Mutating a minibinder against Thermotogae flavodoxin

The target was flavodoxin from Thermotogae: MKTAIIYATRSGTAEKCSAKISEMLSGESTVVNIKKVSSPDLSGYDSVIVGASIRIGKVQKEISEFVQKNLETLKAKRLGVFLCMGAGEENFNEYLSQNFPKEFLDKCKSKGFFGGEFNLERLGFLSKMMLKAASKGKPQPHIIPGNIDRFVKDFED

The starting minibinder, the first parent, was: SWEERRREYFRILDEWERAARRVRRRRGEDDEEANLVLLAVRFARRALRESRGGPPRRASFEVDGVRIEIVASEDDVFLLKLYLIYFGD

All structures and binding outcomes here were computed predictions, and none was measured at the bench.

1. Given p.Lys81Arg, binding was expected to be greatly diminished. Lys81, in the binder's third helix, had formed a salt bridge with target Glu90. Arginine kept the charge, but the mutant could not be placed reliably on the target, suggesting that its broader guanidinium group was a poor substitute for the lysine amine.

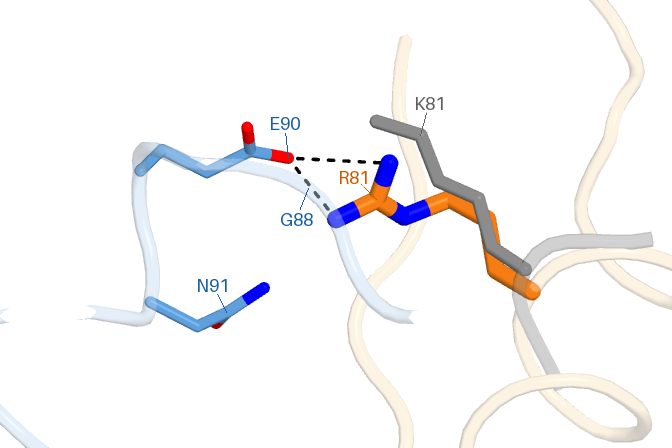
The p.Lys81Arg change near target Glu90 and Asn91, with the old side chain in gray, the new one in orange and target residues in blue. Dashes in these pictures mark polar contacts in a single prediction; the text follows the consensus of the predictions, so the two can differ.

2. The p.Tyr83Phe mutant was predicted to bind less tightly than the parent. From the binder's third helix, Tyr83 had rested against target Phe118, Ser127, Met130 and Leu131 and hydrogen-bonded to the Ser127 backbone. Phenylalanine lacks the hydroxyl for that bond, a plausible cause of the loss, although there was no dependable model of the complex to check.

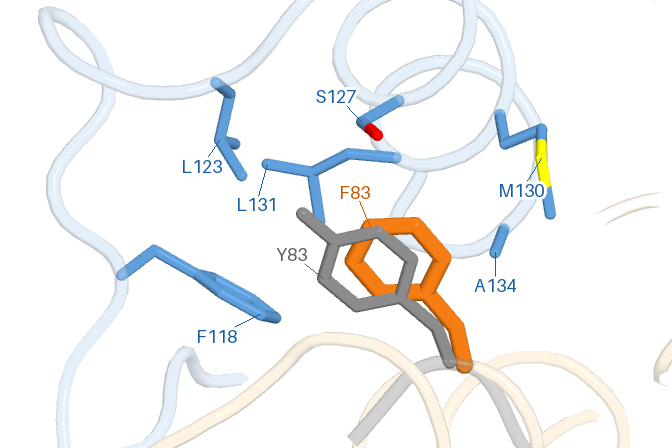
Binder p.Tyr83Phe among target Phe118, Ser127, Met130 and Leu131.

3. Introduced into the parent, p.Gly88Tyr produced a large loss in predicted binding. Gly88, in the binder's C-terminal loop, had only grazed target Ile54 and Gly86. The mutant had no well-defined binding mode. There may have been no room for a ring, or the tail may have needed glycine's backbone freedom.

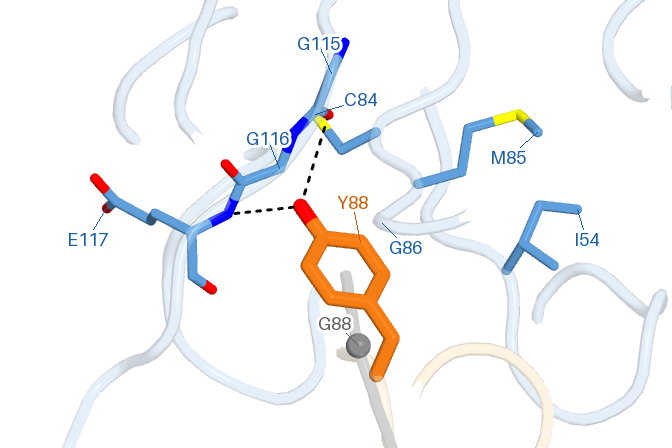
Binder p.Gly88Tyr with target Ile54, Met85, Gly86 and Gly116.

4. Taken on its own, p.Tyr86Phe appeared to favor binding in the prediction. This position in the binder's third helix leaned on target Ile56 both before and after, while binder Glu69 gained a backbone hydrogen bond to target Asn91. A ring without a polar hydroxyl probably suited the aliphatic isoleucine better. The mutant became the parent.

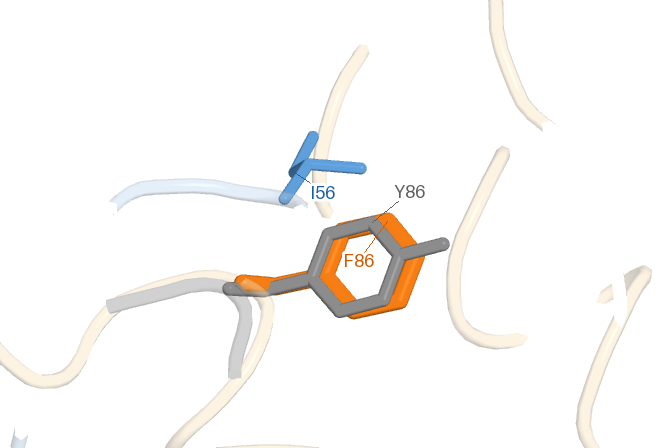
Binder p.Tyr86Phe beside target Ile56.

5. The p.Asp76Pro mutant showed reduced binding in the calculation. Asp76, in a binder loop, had just brushed target Lys138. Proline settled against that lysine, and binder Val66 reached target Gln98. However, binder Trp16 lost contact with target Ala134, and the hydrogen bonds from binder Glu69 and Tyr83 to target Asn91 and Ser127, respectively, disappeared. Stiffening the loop may have disturbed the fit well beyond it.

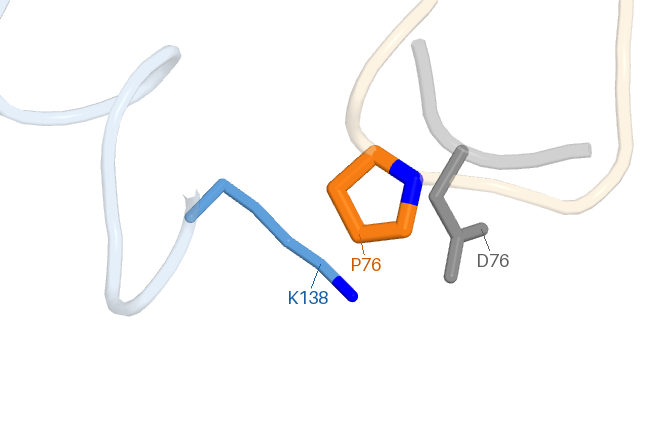
Binder p.Asp76Pro beside target Lys138.

6. With p.Val66Leu, binding was expected to be essentially unaltered. Valine, on the binder's second strand, had covered target Gly57 and Lys58, whereas the longer leucine met Lys58 and Gln98. A salt bridge formed between binder Asp64 and target Lys58, while the one between binder Lys81 and target Glu90 was lost. These exchanges apparently balanced, and the parent kept its valine.

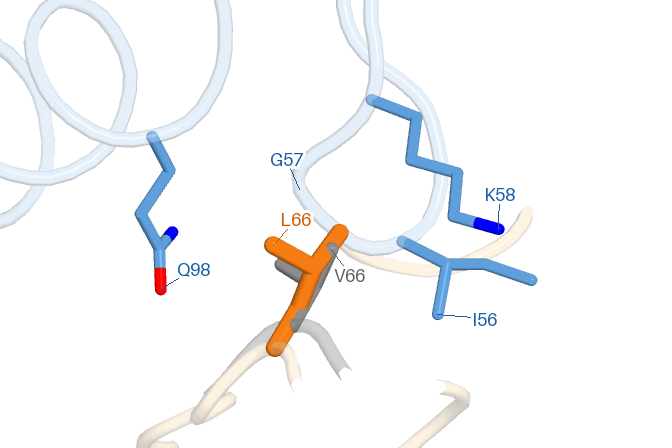
Binder p.Val66Leu with target Ile56, Gly57, Lys58 and Gln98.

7. The p.Asp76Trp mutant was predicted to bind far less tightly than the parent. A bulky indole replaced the small acid in the binder loop near target Lys138, and no convincing complex emerged. Both proline and tryptophan had now fared poorly here, so a negative charge near that lysine may have mattered more than the light contact implied.

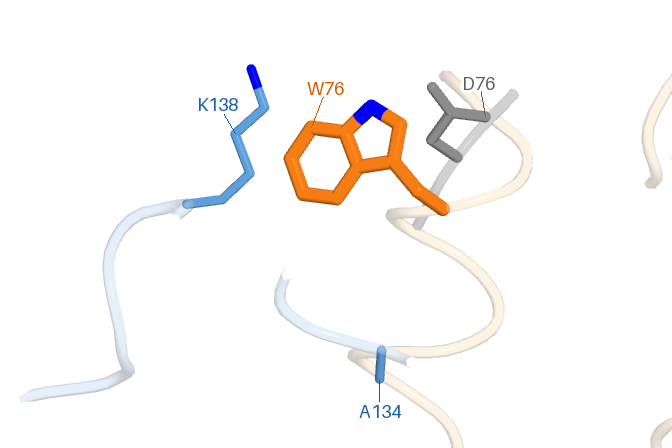
Binder p.Asp76Trp near target Ala134 and Lys138.

8. Placed in the parent, p.Ala20Glu caused a steep loss in computed binding. Ala20, in the binder's first helix, had made only glancing contact with target Leu126. The mutant's position on the target was uncertain, but a longer, charged side chain would probably have been hard to accommodate beside this greasy target helix.

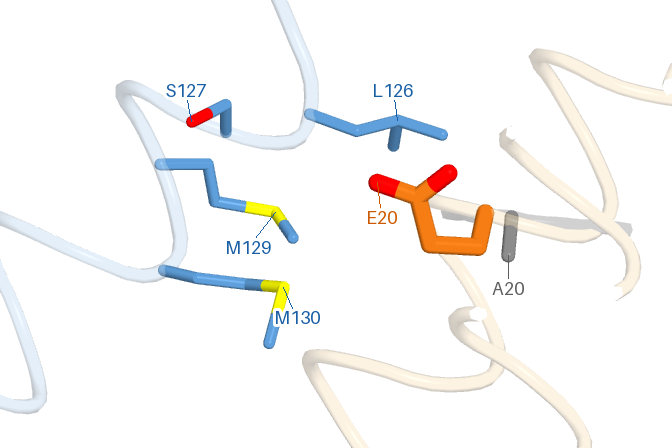
Binder p.Ala20Glu laid onto the parent's pose, with target Leu126, Ser127, Met129 and Met130.

9. Tried again, now in the parent carrying Phe86, p.Tyr83Phe still appeared to disfavor modelled binding. This time the complex could be interpreted. The ring kept its contacts with target Phe118, Ser127, Met130 and Leu131 but lost the hydrogen bonds to the Ser127 backbone and side chain, and binder Trp16 slipped off target Ala134. That pointed to a contribution from the hydroxyl itself.

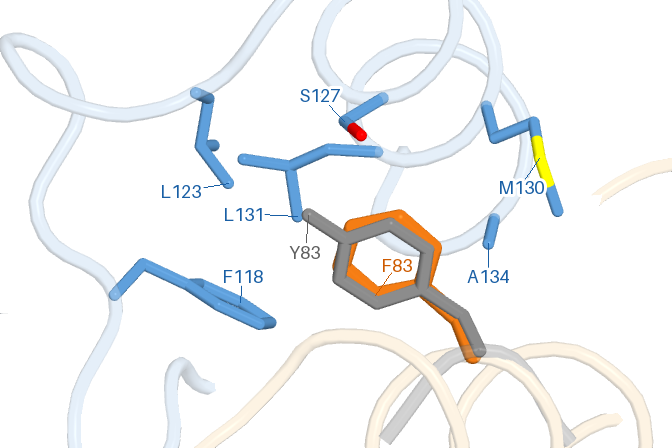
Binder p.Tyr83Phe with target Phe118, Ser127, Met130, Leu131 and Ala134.

10. The p.Leu84Lys mutant showed sharply reduced predicted binding. Leu84, in the binder's third helix, had nestled against target Gly86, Phe118 and Pro141. No trustworthy arrangement was found with lysine, most likely because burying an amine among these nonpolar neighbors would strip away its water without offering a countercharge.

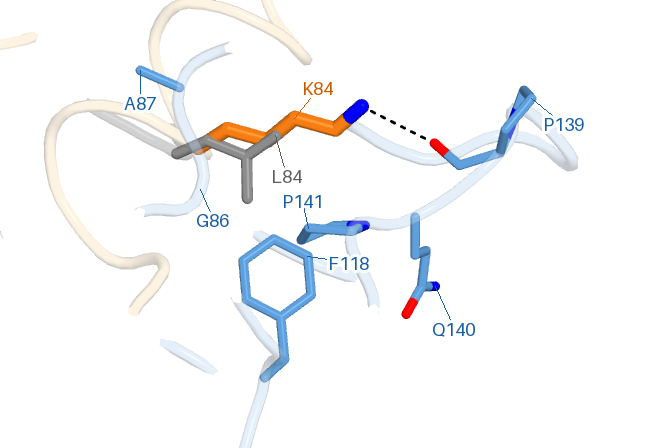
Binder p.Leu84Lys among target Gly86, Phe118 and Pro141.

11. Given p.Gly65Thr, much weaker binding was expected. Gly65 lay in the loop between the binder's first two strands and had no persistent contact with the target. The mutant could not be positioned with any certainty, so contacts did not explain the result. The turn may have required backbone angles that a branched residue like threonine adopts poorly.

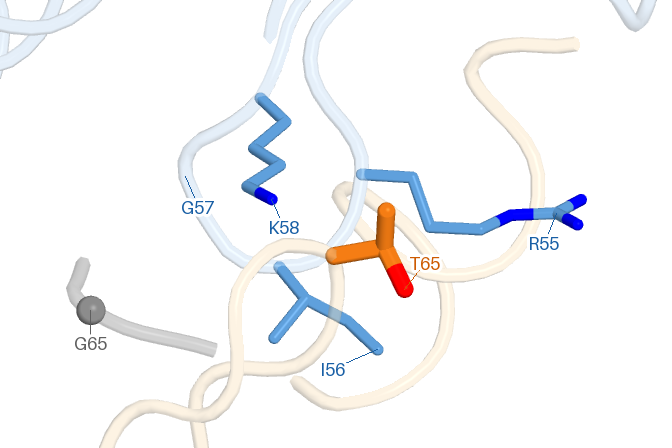
Binder p.Gly65Thr superimposed on the parent's pose, near target Arg55, Ile56, Gly57 and Lys58.

12. The p.Glu33Lys mutant was computed to bind much less tightly than the parent. Glu33, in the binder's second helix, had lain against target Gly124 and Leu126 and hydrogen-bonded to the backbone of Leu126 and Ser127. A carboxylate suits the exposed amides at the start of a helix. Lysine cannot accept those bonds, which may explain why no clear binding mode remained.

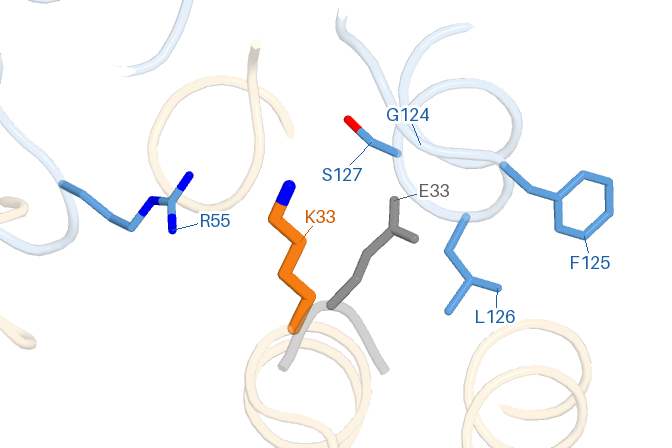
Binder p.Glu33Lys laid onto the parent's pose, with target Gly124, Leu126 and Ser127.

13. Introducing p.Ala19Met produced a large drop in predicted binding. Alanine, in the binder's first helix, had touched target Met129, and methionine reached Leu126 as well. Binder Asp89 also gained a salt bridge to target Arg55, but binder Trp16 and Leu79 both lost target Ala134. The extra bulk may have wedged the binder away from the far end of that target helix.

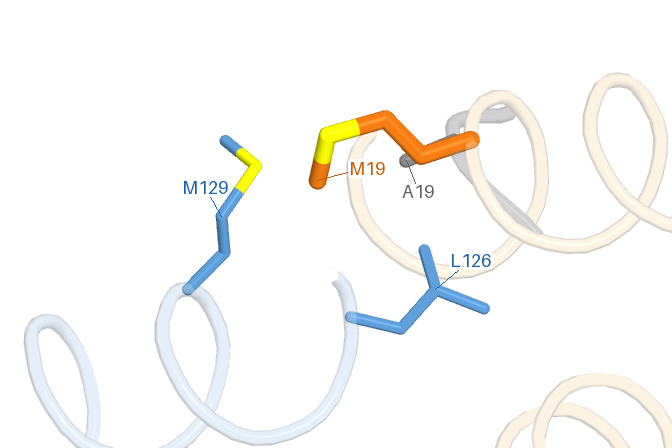
Binder p.Ala19Met beside target Leu126 and Met129.

14. By itself, p.Trp16Gln appeared strongly unfavorable to computed binding. Trp16, in the binder's first helix, had spread across target Met129, Met130, Ala133 and Ala134. The mutant gave no reliable complex, presumably because a smaller, polar glutamine could not cover that hydrophobic surface as the indole had.

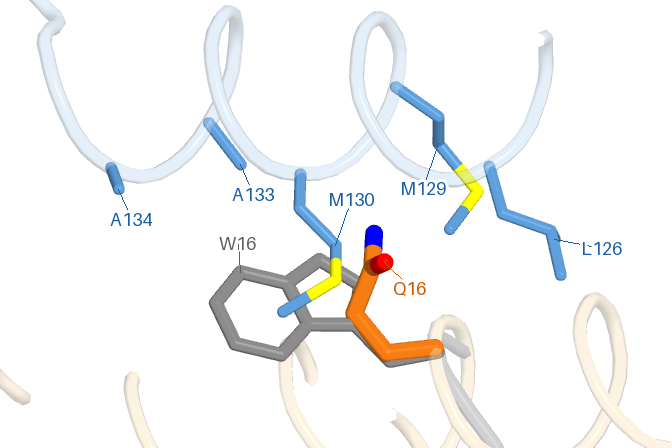
Binder p.Trp16Gln superimposed on the parent's pose, with target Met129, Met130, Ala133 and Ala134.

15. The p.Glu69Tyr mutant showed roughly unchanged binding in the prediction. This position on the binder's second strand kept its backbone hydrogen bond to target Asn91, and the new ring also lay against that residue. Binder Leu84 picked up target Ala87, while binder Arg67 lost its backbone hydrogen bond to target Gln98. Gains and losses seemed to cancel, and the change was not kept.

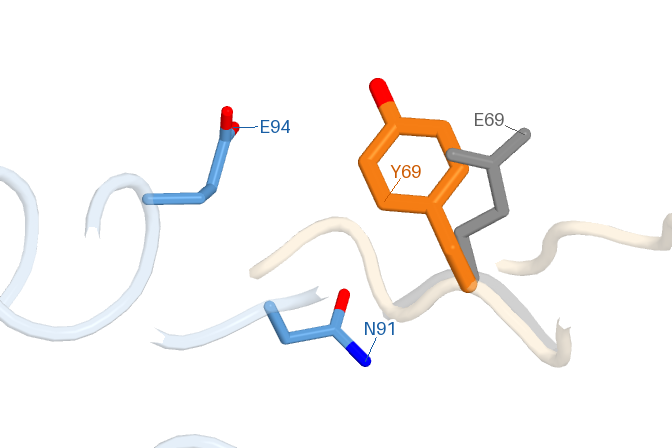
Binder p.Glu69Tyr near target Asn91 and Glu94.

16. With p.Phe87Leu, binding was expected to improve. Leucine preserved the contact from the binder's third helix to target Met130, and both it and binder Gly88 gained backbone hydrogen bonds to target Arg55. Binder Asp64 also paired with target Lys58, though binder Tyr83 lost its bond to the target Ser127 backbone and binder Asp89 stopped resting on target Ser53. The smaller hydrophobe may have let the neighboring backbone sit more comfortably. This mutant became the parent.

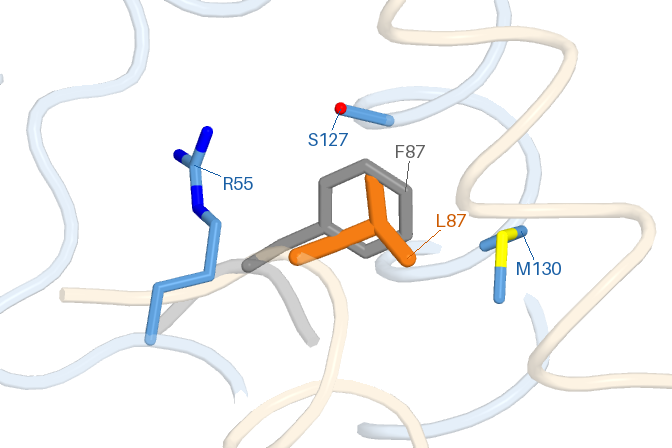
Binder p.Phe87Leu with target Arg55, Ser127 and Met130.

17. The p.Asp89Leu mutant was predicted to bind more tightly than its parent. The binder's terminal aspartate had contacted target Arg10 and Ser11, hydrogen-bonding to the latter. Leucine instead lay against target Met85, Gly86, Gly116, Glu117 and Phe118, with a backbone hydrogen bond to Ser53. Binder Arg67 lost its links to target Glu94 and Gln98, and binder Val71 left target Glu90. Burying the leucine apparently outweighed those losses, and the change was carried forward.

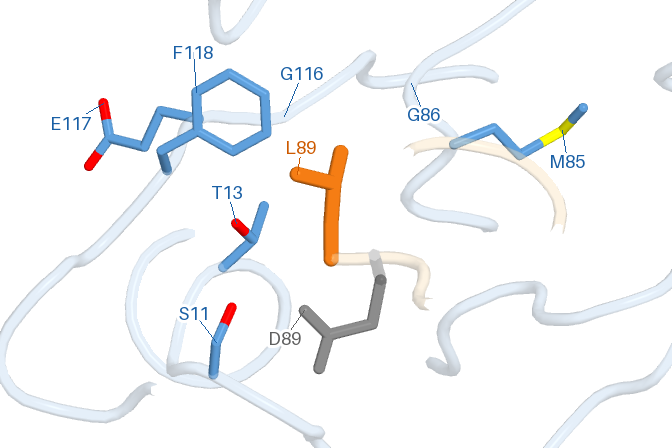
Binder p.Asp89Leu with target Ser11, Met85, Gly86, Gly116, Glu117 and Phe118.

18. Introduced into that parent, p.Asp64Asn produced a large loss in modelled binding. Asp64, in the loop between the binder's first two strands, had formed a salt bridge with target Lys58, whereas asparagine found no lasting partner. New contacts from binder Glu33, Leu36 and Leu84 to target Leu126, Ile56 and Pro141, respectively, did not compensate. Since the two side chains are nearly the same size, the missing charge was the likely cause.

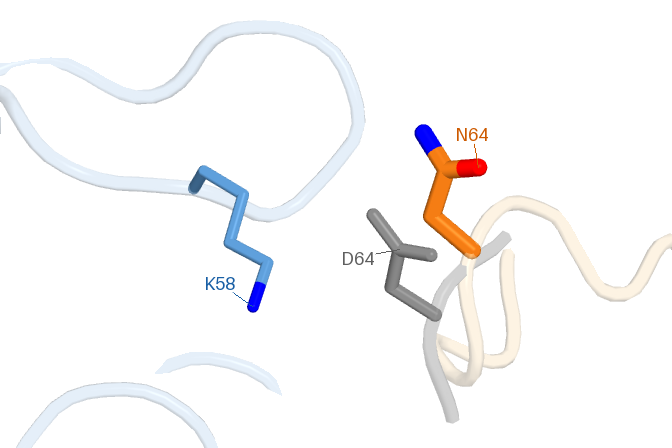
Binder p.Asp64Asn beside target Lys58.

The best design carried p.Tyr86Phe/p.Phe87Leu/p.Asp89Leu. Its interface was modelled with confidence, and it was predicted to bind far better than the starting minibinder.

Its sequence was: SWEERRREYFRILDEWERAARRVRRRRGEDDEEANLVLLAVRFARRALRESRGGPPRRASFEVDGVRIEIVASEDDVFLLKLYLIFLGL

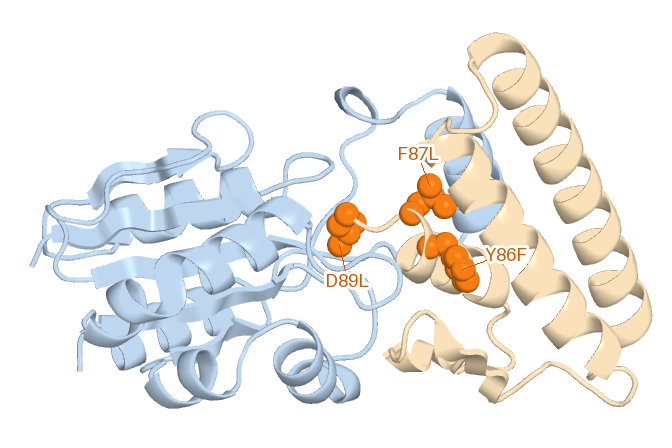
The whole final complex, with the target in pale blue, the binder in pale orange and the side chains of p.Tyr86Phe/p.Phe87Leu/p.Asp89Leu as orange spheres.

Overall, the predictions favored a binder with a largely hydrophobic third helix and tail: Leu84 on target Gly86 and Phe118, Phe86 on target Ile56, Leu87 on target Met130, and Leu89 near target Met85 and Phe118. At binder position 83 they preferred tyrosine to phenylalanine, although its hydrogen bonds were absent from the final model. Against the target helix bearing Leu126, Met129 and Met130, they favored the binder's broad Trp16 accompanied by small residues at positions 19 and 20.

Around this core, the predictions favored acidic binder residues: Glu33 at the start of that target helix, Asp64 opposite target Lys58, and Asp76, which ended up in a salt bridge with target Lys138. They disfavored removing those acids, putting charge at binder positions 20 or 84, enlarging binder Ala19, replacing binder Gly65 or Gly88, and even exchanging binder Lys81 for arginine. Extra contacts alone were a poor guide, as each predicted gain came from a nonpolar side chain of suitable size near the binder's C terminus.